The target was acylphosphatase, a small enzyme that hydrolyzes acyl phosphates; the sequence used may represent one domain of the protein. Its binding site comprised a helical surface, the neighboring loops and one strand residue.

Target sequence: MERVTAVARGRVQGVGYRYYVSECAHATGIHGWVKNEPDGTVRIVAESSPAALDDFIRLAHARNDPVIRVDEITVEKGQATGEFHGFRVSW

The binder was a 117-residue nanobody (VHH) with this starting sequence: QLQLVESGGGLVQAGGSLRLSCTASGSSYAMGWFRQGPGKEREFVAYIIISAGVTYYADSVKGRFTISRDNAKNTLYLQMNSLKSEDTAVYYCAARGIVRLELDIVWGKGTRVTVSS

Folding the sequences together gives this model.
């Protein structure tokens, strides 16, 4: 079980991206949260198996989406704490 | 497979109103409207997150267009008020979901809206 802290950059605020990320989390069984940052980026914290996290990050790129444009996702990996019990869209 | 059927397009005078409908054969987590004007690329108009009821609009239509959904009928609406010639386009309904760990976007065939001066 691993932890990922990711930051997505691009046209990711005001376009429903946080809710899309939540849907990605439900599809892959990810626990954690997502929020908008004041600098226009979106921060994601996620915990699961390495394989599920890889699928989650791949989906989070929203490739070929006609509205969301993710230019870059920066990922830092760490050790999971097991603290999350669902996936939350935060403010 | 999810299918989307649009209706309600037509010819309308500038300043007028029109309501588009899109009936879905199944469910998705999000649905929306896009449009493609003459010689232009398809552009975002409005979007709704089905479970949360949260809506998003392109700046060009804010205050004039309203997206809504009748969950019982599985039908998405776009109320278009104060129409301008720039709104002339083919309007497409779209639904977004994740199927087998892939982003899946389904498009309707489109309904034409022409705004005359």
């Amino acid at each position: 079980m691993e932890r990922v802290t990711a930051v997505a950059r691009g046209r990711v605020q005001g376009v429903g991206y946080r809710y899309y990320v939540s849907e990605c989390a439900h599809a892959t069984g990810i626990h954690g949260w997502v929020k908008n940052e004041p600098d226009g980026t979106v921060r994601i914290v996620a915990e699961s198996s390495p394989a599920a996290l890889d699928d989650f990050i791949r989906l989070a790129h929203a490739r070929n989406d006609p509205v969301i444009r993710v230019d870059e996702i920066t990922v830092e990996k760490g050790q999971a704490t097991g603290e999350f019990h669902g996936f939350r869209v935060s403010w | 497979q999810l299918q989307l059927v649009e209706s309600g397009g037509g010819l309308v005078q500038a300043g007028g109103s029109l309501r588009l409908s899109c009936t879905a054969s199944g469910s998705s987590y999000a649905m929306g409207w896009f449009r493609q004007g003459p010689g232009k690329e398809r552009e975002f108009v409005a979007y709704i997150i089905i479970s949360a009821g949260v809506t998003y609009y392109a700046d060009s239509v804010k205050g004039r267009f309203t997206i809504s959904r009748d969950n019982a009928k599985n039908t998405l609406y776009l109320q278009m008020n104060s129409l301008k010639s720039e709104d002339t386009a083919v309007y497409y309904c779209a639904a977004r979901g994740i199927v087998r760990l892939e982003l899946d976007i389904v498009w309707g065939k489109g309904t034409r809206v022409t705004v005359s001066s």

All structures and binding outcomes here are predictions, with no experimental measurements behind them. Residues are numbered sequentially along each chain, not by an antibody scheme.

In the starting model, binder I49, A52 and V54 surrounded target Y19, while binder Y29, I98 and L101 covered more of the helical surface. Binder Y56 lay against the target's G14–G16 loop, and binder F34, F44, L103, I105 and W107 met its A62–V67 loop. Each round mutated the baseline, the best design up to that point, and was compared with it.

## Round 1: A52Y

When A52Y was modeled, the stability of the complex was essentially unaffected. Alanine and tyrosine at this CDR2 position both rested against target Y19, so the larger ring was accommodated without evident benefit. The starting design remained the baseline.

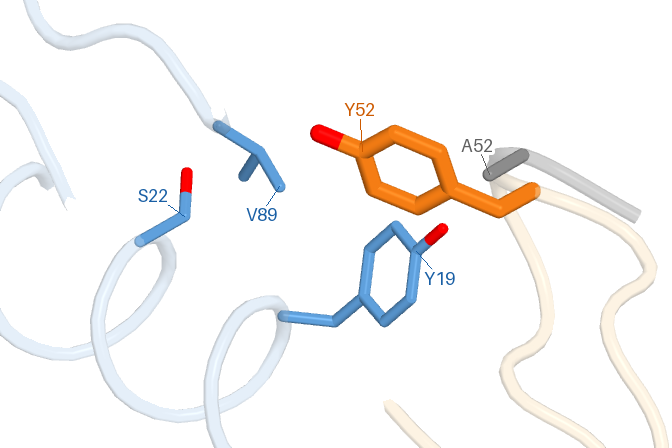
A52Y is shown with the old side chain in gray, the new one in orange, and target Y19, S22 and V89 in blue. Throughout, dashed lines are the polar contacts of just the one model drawn; the text counts only contacts that most of the models share.

## Round 2: R96N

For R96N, predicted binding moved in neither direction. The CDR3 arginine had contacted target Y20 and formed a salt bridge with target D65, whereas asparagine made a hydrogen bond to D65. A neutral polar group apparently sufficed, but the mutation was not kept.

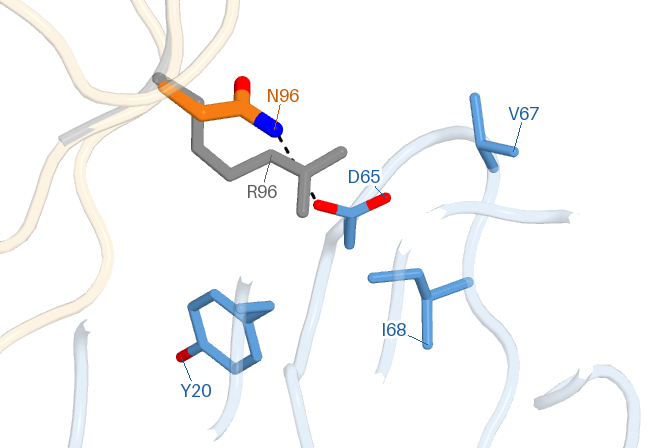
R96N is shown with target Y20, D65, V67 and I68.

## Round 3: Y56L

The binder bearing Y56L was predicted to bind less well than the baseline. Tyrosine had lain along target G14, V15 and G16; leucine only grazed G16, and binder A52 also lost target Y19. Glycines leave the backbone exposed, and the flat tyrosine ring probably covered it better than a branched side chain. Y56 was retained.

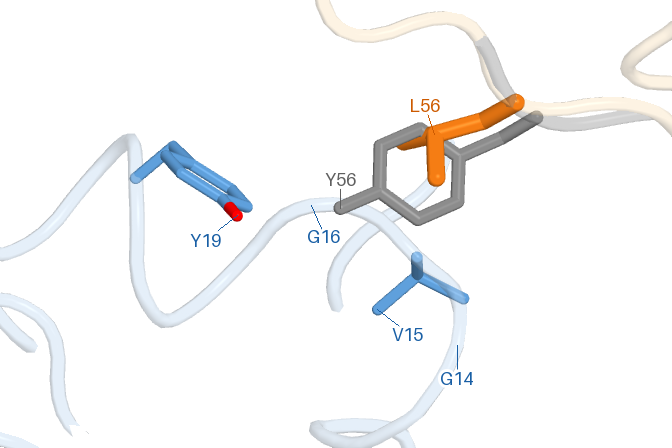
Y56L is shown with target G14, V15, G16 and Y19.

## Round 4: Y29L, A52S, V54I and I105A

Modeling Y29L, A52S, V54I and I105A together strongly destabilized the complex. In the baseline, Y29 in CDR1 contacted target Y20 and E23, binder A52 and V54 met target Y19, and binder I105 met target P66. The variant could not be placed reliably on the target and was discarded, with no single mutation identifiable as the cause.

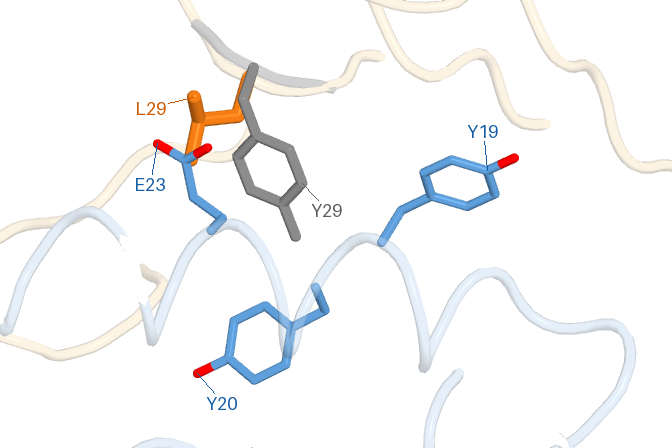
Y29L is shown with target Y19, Y20 and E23, with the variant superimposed on the earlier design's pose.

## Round 5: I98K

With I98K, predicted binding went down. The CDR3 isoleucine had nestled among target Y20, E23, C24, A27 and L59, whereas lysine found no lasting partner. Binder L103 also lost target A62 and D65, although binder Y56 gained a hydrogen bond to the target G16 backbone. This largely nonpolar helical patch probably disfavored burial of a charge, and I98 was retained.

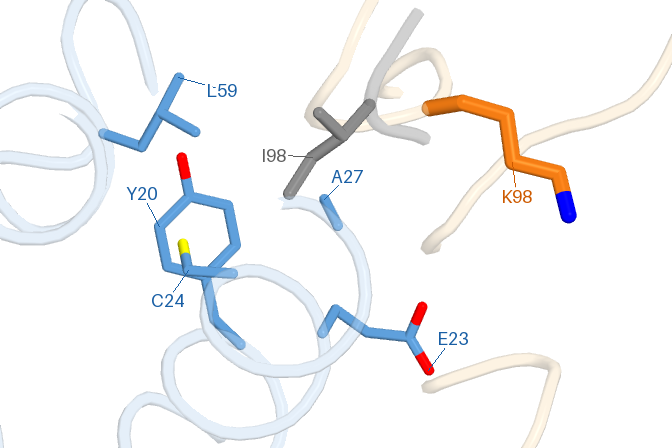
I98K is shown with target Y20, E23, C24, A27 and L59.

## Round 6: L103K

The L103K binder was expected to hold the target more weakly than the baseline. Leucine had spanned helical Y20 and loop residues A62 and D65 of the target. Lysine made no consistent contact, and binder I98 lost target Y20, E23 and C24. Together with round 5, this suggested that the two hydrophobic CDR3 residues seated each other. The mutation was dropped.

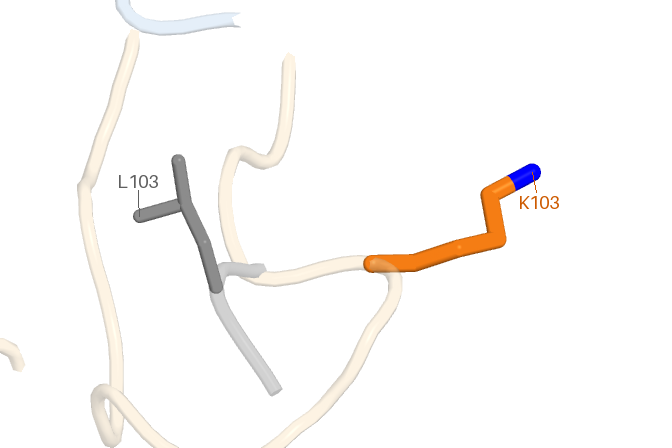
L103K is shown with the old binder superimposed on the new pose and no target residue near enough to draw.

## Round 7: V54M

When V54M was modeled, the complex was about as stable as before. Methionine leaned on target Y19 as valine had, suggesting that this CDR2 contact tolerated a longer nonpolar side chain without profiting from it. The baseline was unchanged.

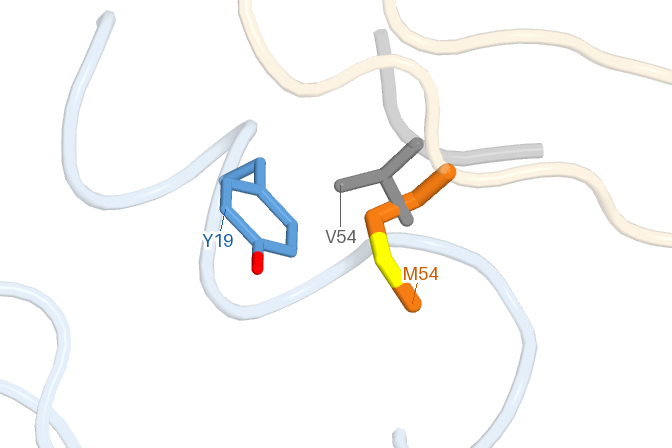
V54M is shown beside target Y19.

## Round 8: Y29R, Y56F, L101F and L103F

For Y29R, Y56F, L101F and L103F combined, predicted binding fell sharply. All four original residues had touched the target, with binder L101 contacting target A27 and D55 and making a backbone hydrogen bond to target R58. No reliable binding arrangement emerged for the variant, which was rejected. Crowding in CDR3 or loss of the Y29 ring may have contributed, but neither was isolated.

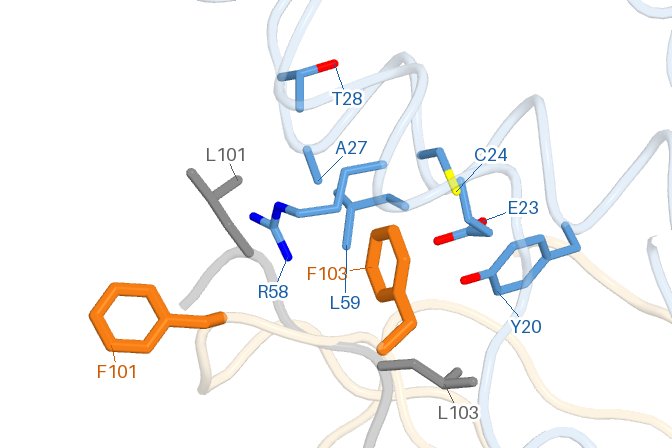
L103F and L101F are shown with target Y20, E23, C24, A27, T28, R58 and L59.

## Round 9: E102R

The binder bearing E102R was predicted to bind better than the baseline. The CDR3 glutamate had formed a salt bridge with target R58, whereas arginine only brushed target L59. Elsewhere, binder R96 gained a salt bridge with target E23, and binder Y29 lost target Y20. Removing a negative charge may have suited a site containing acidic E23, D55 and D65. This variant became the baseline.

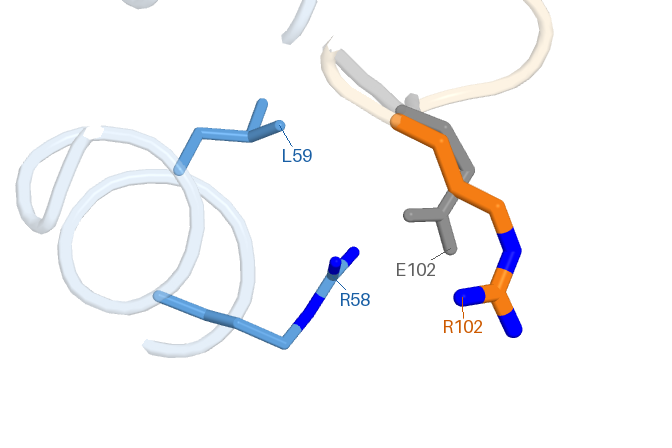
E102R is shown with target R58 and L59.

## Round 10: A52Y, R96Q, G97R and I105V

When A52Y, R96Q, G97R and I105V were modeled together, the complex was stabilized. Binder Y52 and V105 preserved the contacts with target Y19 and P66, respectively. Binder Q96 gave up target Y20 and the salt bridges to E23 and D65, only skimming D65 and P66. Binder G97 had grazed target E23, while R97 had no regular partner. These contacts did not explain the gain, although binder Y29 recovered target Y20. All four mutations entered the baseline, with none individually credited.

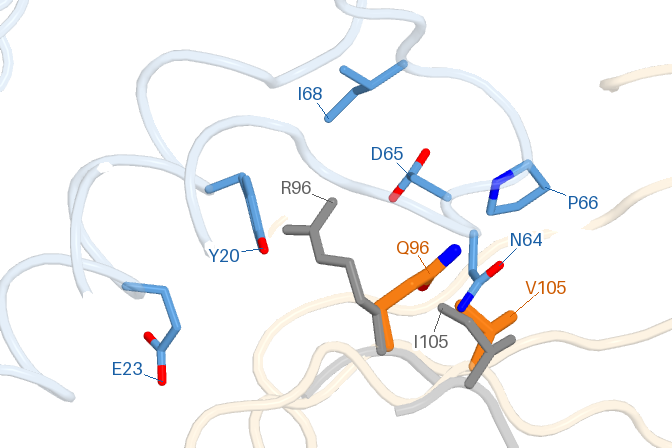
R96Q and I105V are shown with target Y20, E23, N64, D65, P66 and I68.

## Round 11: Y52W, V54A, Y56W and L103I

With Y52W, V54A, Y56W and L103I, predicted binding dropped steeply. Each position kept its target partners, while W52 added target S22 and V89, W56 added target Y19, and I103 added target N64. Binder Y29 gained a hydrogen bond to target D65, and binder Y47 gained one to the target V15 backbone and a contact with V67. Binder L101 lost target A27.

The broader interface did not account for the decline, though the bulkier or differently branched side chains may have introduced strain. The set was discarded.

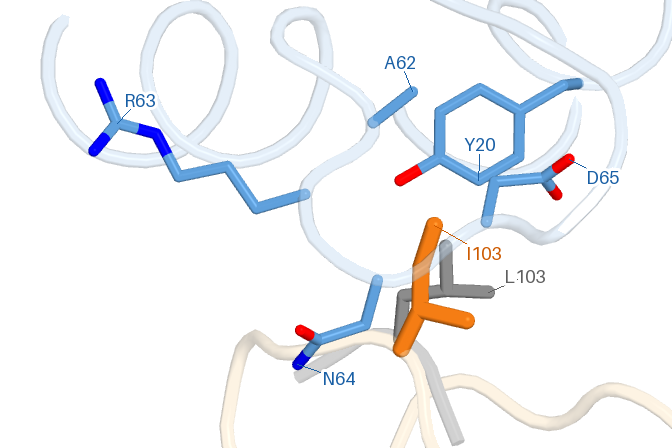
L103I is shown with target Y20, A62, R63, N64 and D65.

## Round 12: Y29L, A30G, Y52A and V105A

The binder carrying Y29L, A30G, Y52A and V105A was predicted to bind far more weakly than the baseline. The mutations shrank side chains that had met target Y20 and E23, Y19, and P66, and placed a flexible glycine at binder position 30, which had lacked a persistent contact. The variant had no dependable placement, so these possible causes remained unresolved. The baseline stood.

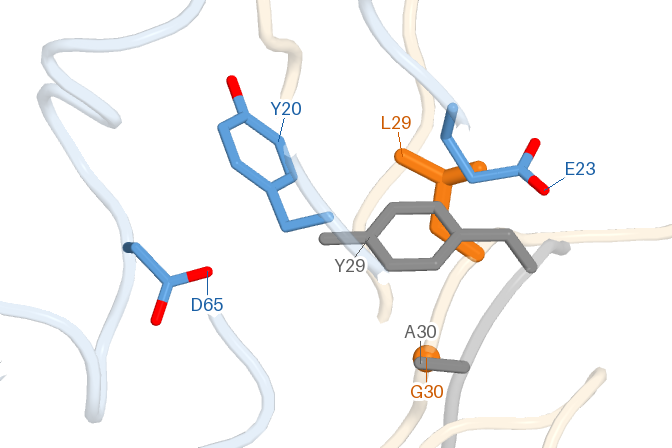
Y29L and A30G are shown with target Y20, E23 and D65.

## Round 13: Y29H, I49V, Y52G and I98V

Modeling Y29H, I49V, Y52G and I98V greatly destabilized the complex. Binder I49 and Y52 had flanked target Y19, and binder Y29 and I98 had shared target Y20 and E23. Trimming all four plausibly removed too much packing surface, but the variant's orientation was too uncertain to assign new contacts. None of the mutations was kept.

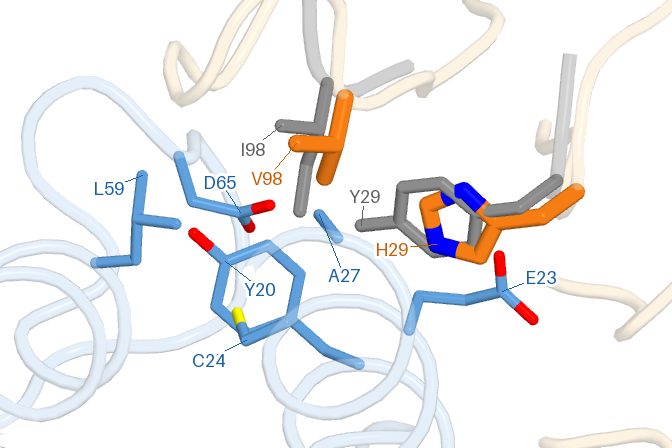
I98V and Y29H are shown with target Y20, E23, C24, A27, L59 and D65.

## Round 14: Y47Q

For Y47Q, predicted binding moved upward. This framework tyrosine had made only marginal contact with target V15 and D65, and glutamine touched V15 and G16 just as lightly. Binder I98 lost target L59. The contacts offered no clear explanation, but a slimmer, flexible polar side chain may have fitted more easily beside the target loop. Y47Q joined the baseline.

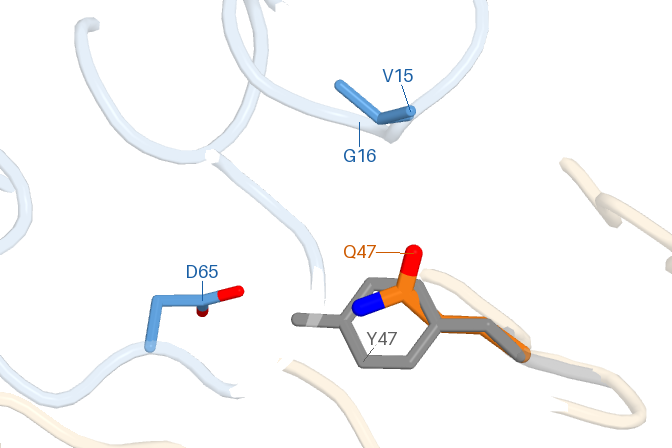
Y47Q is shown with target V15, G16 and D65.

## Round 15: R102S

The R102S binder was expected to bind about as well as the baseline. Serine, like arginine, scarcely reached target L59. The gain in round 9 therefore probably owed more to removing glutamate than to adding a positive charge. R102 stayed.

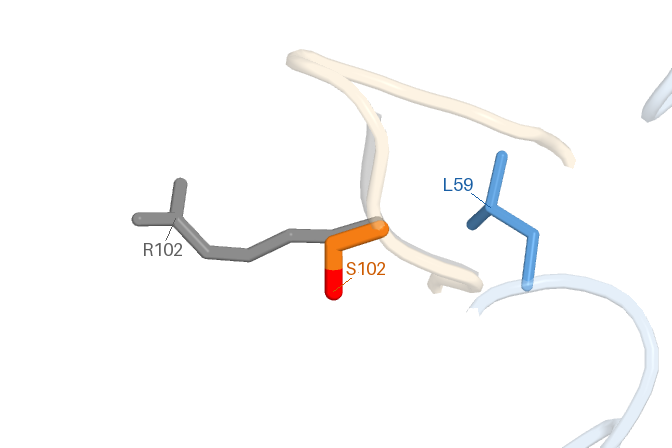
R102S is shown beside target L59.

## Round 16: Y56V

When Y56V was modeled, the complex was destabilized. Tyrosine had covered target G14 and G16, whereas valine made only glancing contact with G14. Binder Y52 gained a hydrogen bond to target S22 and a contact with V89, and binder I98 regained target L59, evidently without compensating. As in round 3, a smaller aliphatic residue seemed unable to cover the loop, and Y56 was kept.

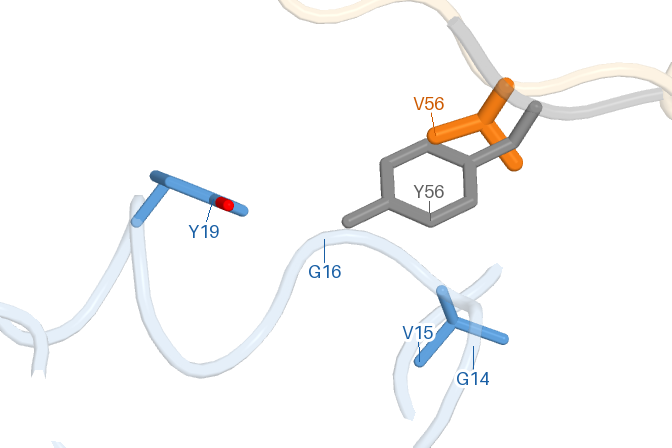
Y56V is shown with target G14, V15, G16 and Y19.

## Round 17: Q47W

With Q47W, predicted binding declined sharply. Tryptophan lost glutamine's light contacts with target V15 and G16 and established no stable ones, although binder Q96 gained a hydrogen bond to target D65. Since glutamine had also outperformed tyrosine, bulky rings probably fitted poorly at this position. Q47 was retained.

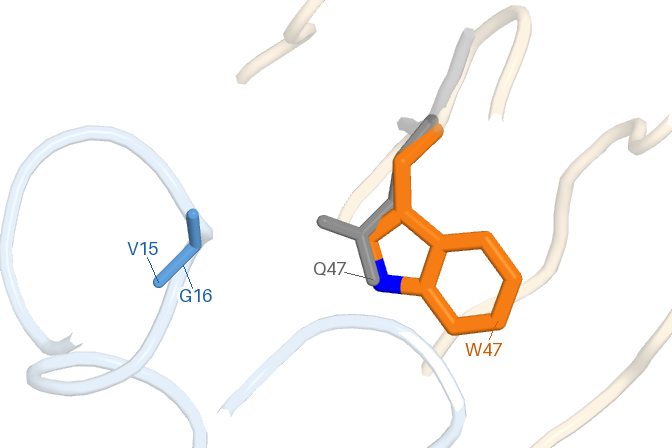
Q47W is shown with target V15 and G16.

## Round 18: R102M

The binder bearing R102M roughly matched the baseline in predicted binding. Methionine brushed target L59 as arginine had, and binder I98 recovered its own contact with that residue. Positive, small polar and nonpolar side chains thus appeared interchangeable at position 102. The baseline was unchanged.

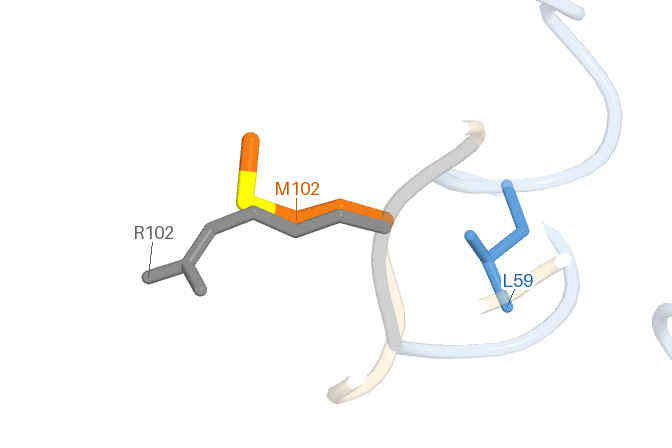
R102M is shown beside target L59.

## The resulting design and the target's preferences

The best design overall came from round 14 and carried Y47Q, A52Y, R96Q, G97R, E102R and I105V. Its predicted binding was far better than that of the starting design, and its interface was modeled with confidence.

Final sequence: QLQLVESGGGLVQAGGSLRLSCTASGSSYAMGWFRQGPGKEREFVAQIIISYGVTYYADSVKGRFTISRDNAKNTLYLQMNSLKSEDTAVYYCAAQRIVRLRLDVVWGKGTRVTVSS

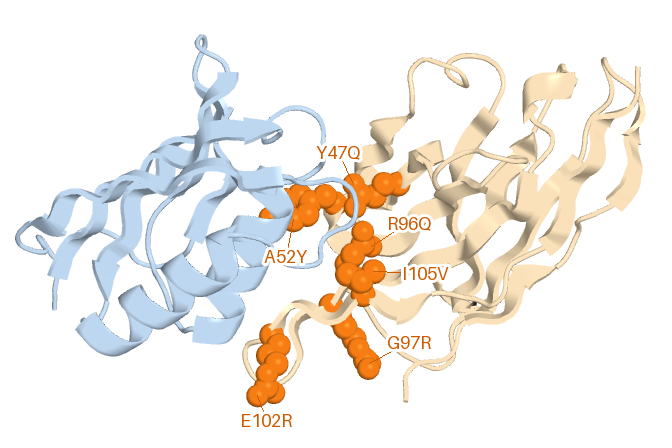
The whole final complex is shown with the target in pale blue, the binder in pale orange and the side chains that differ from the start as orange spheres.

The predictions favored a hydrophobic CDR3, with binder I98 against target Y20, E23, C24 and A27, and binder L103 across target Y20, A62 and D65. They also favored tyrosine at binder position 56, over target G14 and G16. Binder Y29, against target Y20 and E23, appeared worth preserving: every variant that replaced it lacked a reliable placement, although each carried other mutations. Nonpolar and aromatic binder residues completed the modeled interface, with I49, Y52 and V54 around target Y19, L101 on target A27, and F34, F44, V105 and W107 around target P66 and V67.

At the margins, the predictions favored glutamine at binder position 47 and any of arginine, serine or methionine at 102, and did not require a salt bridge from position 96. They disfavored lysine at binder 98 or 103, leucine or valine at 56, large aromatic rings at 47 and glutamate at 102, as well as most attempts to reshape several packing residues at once.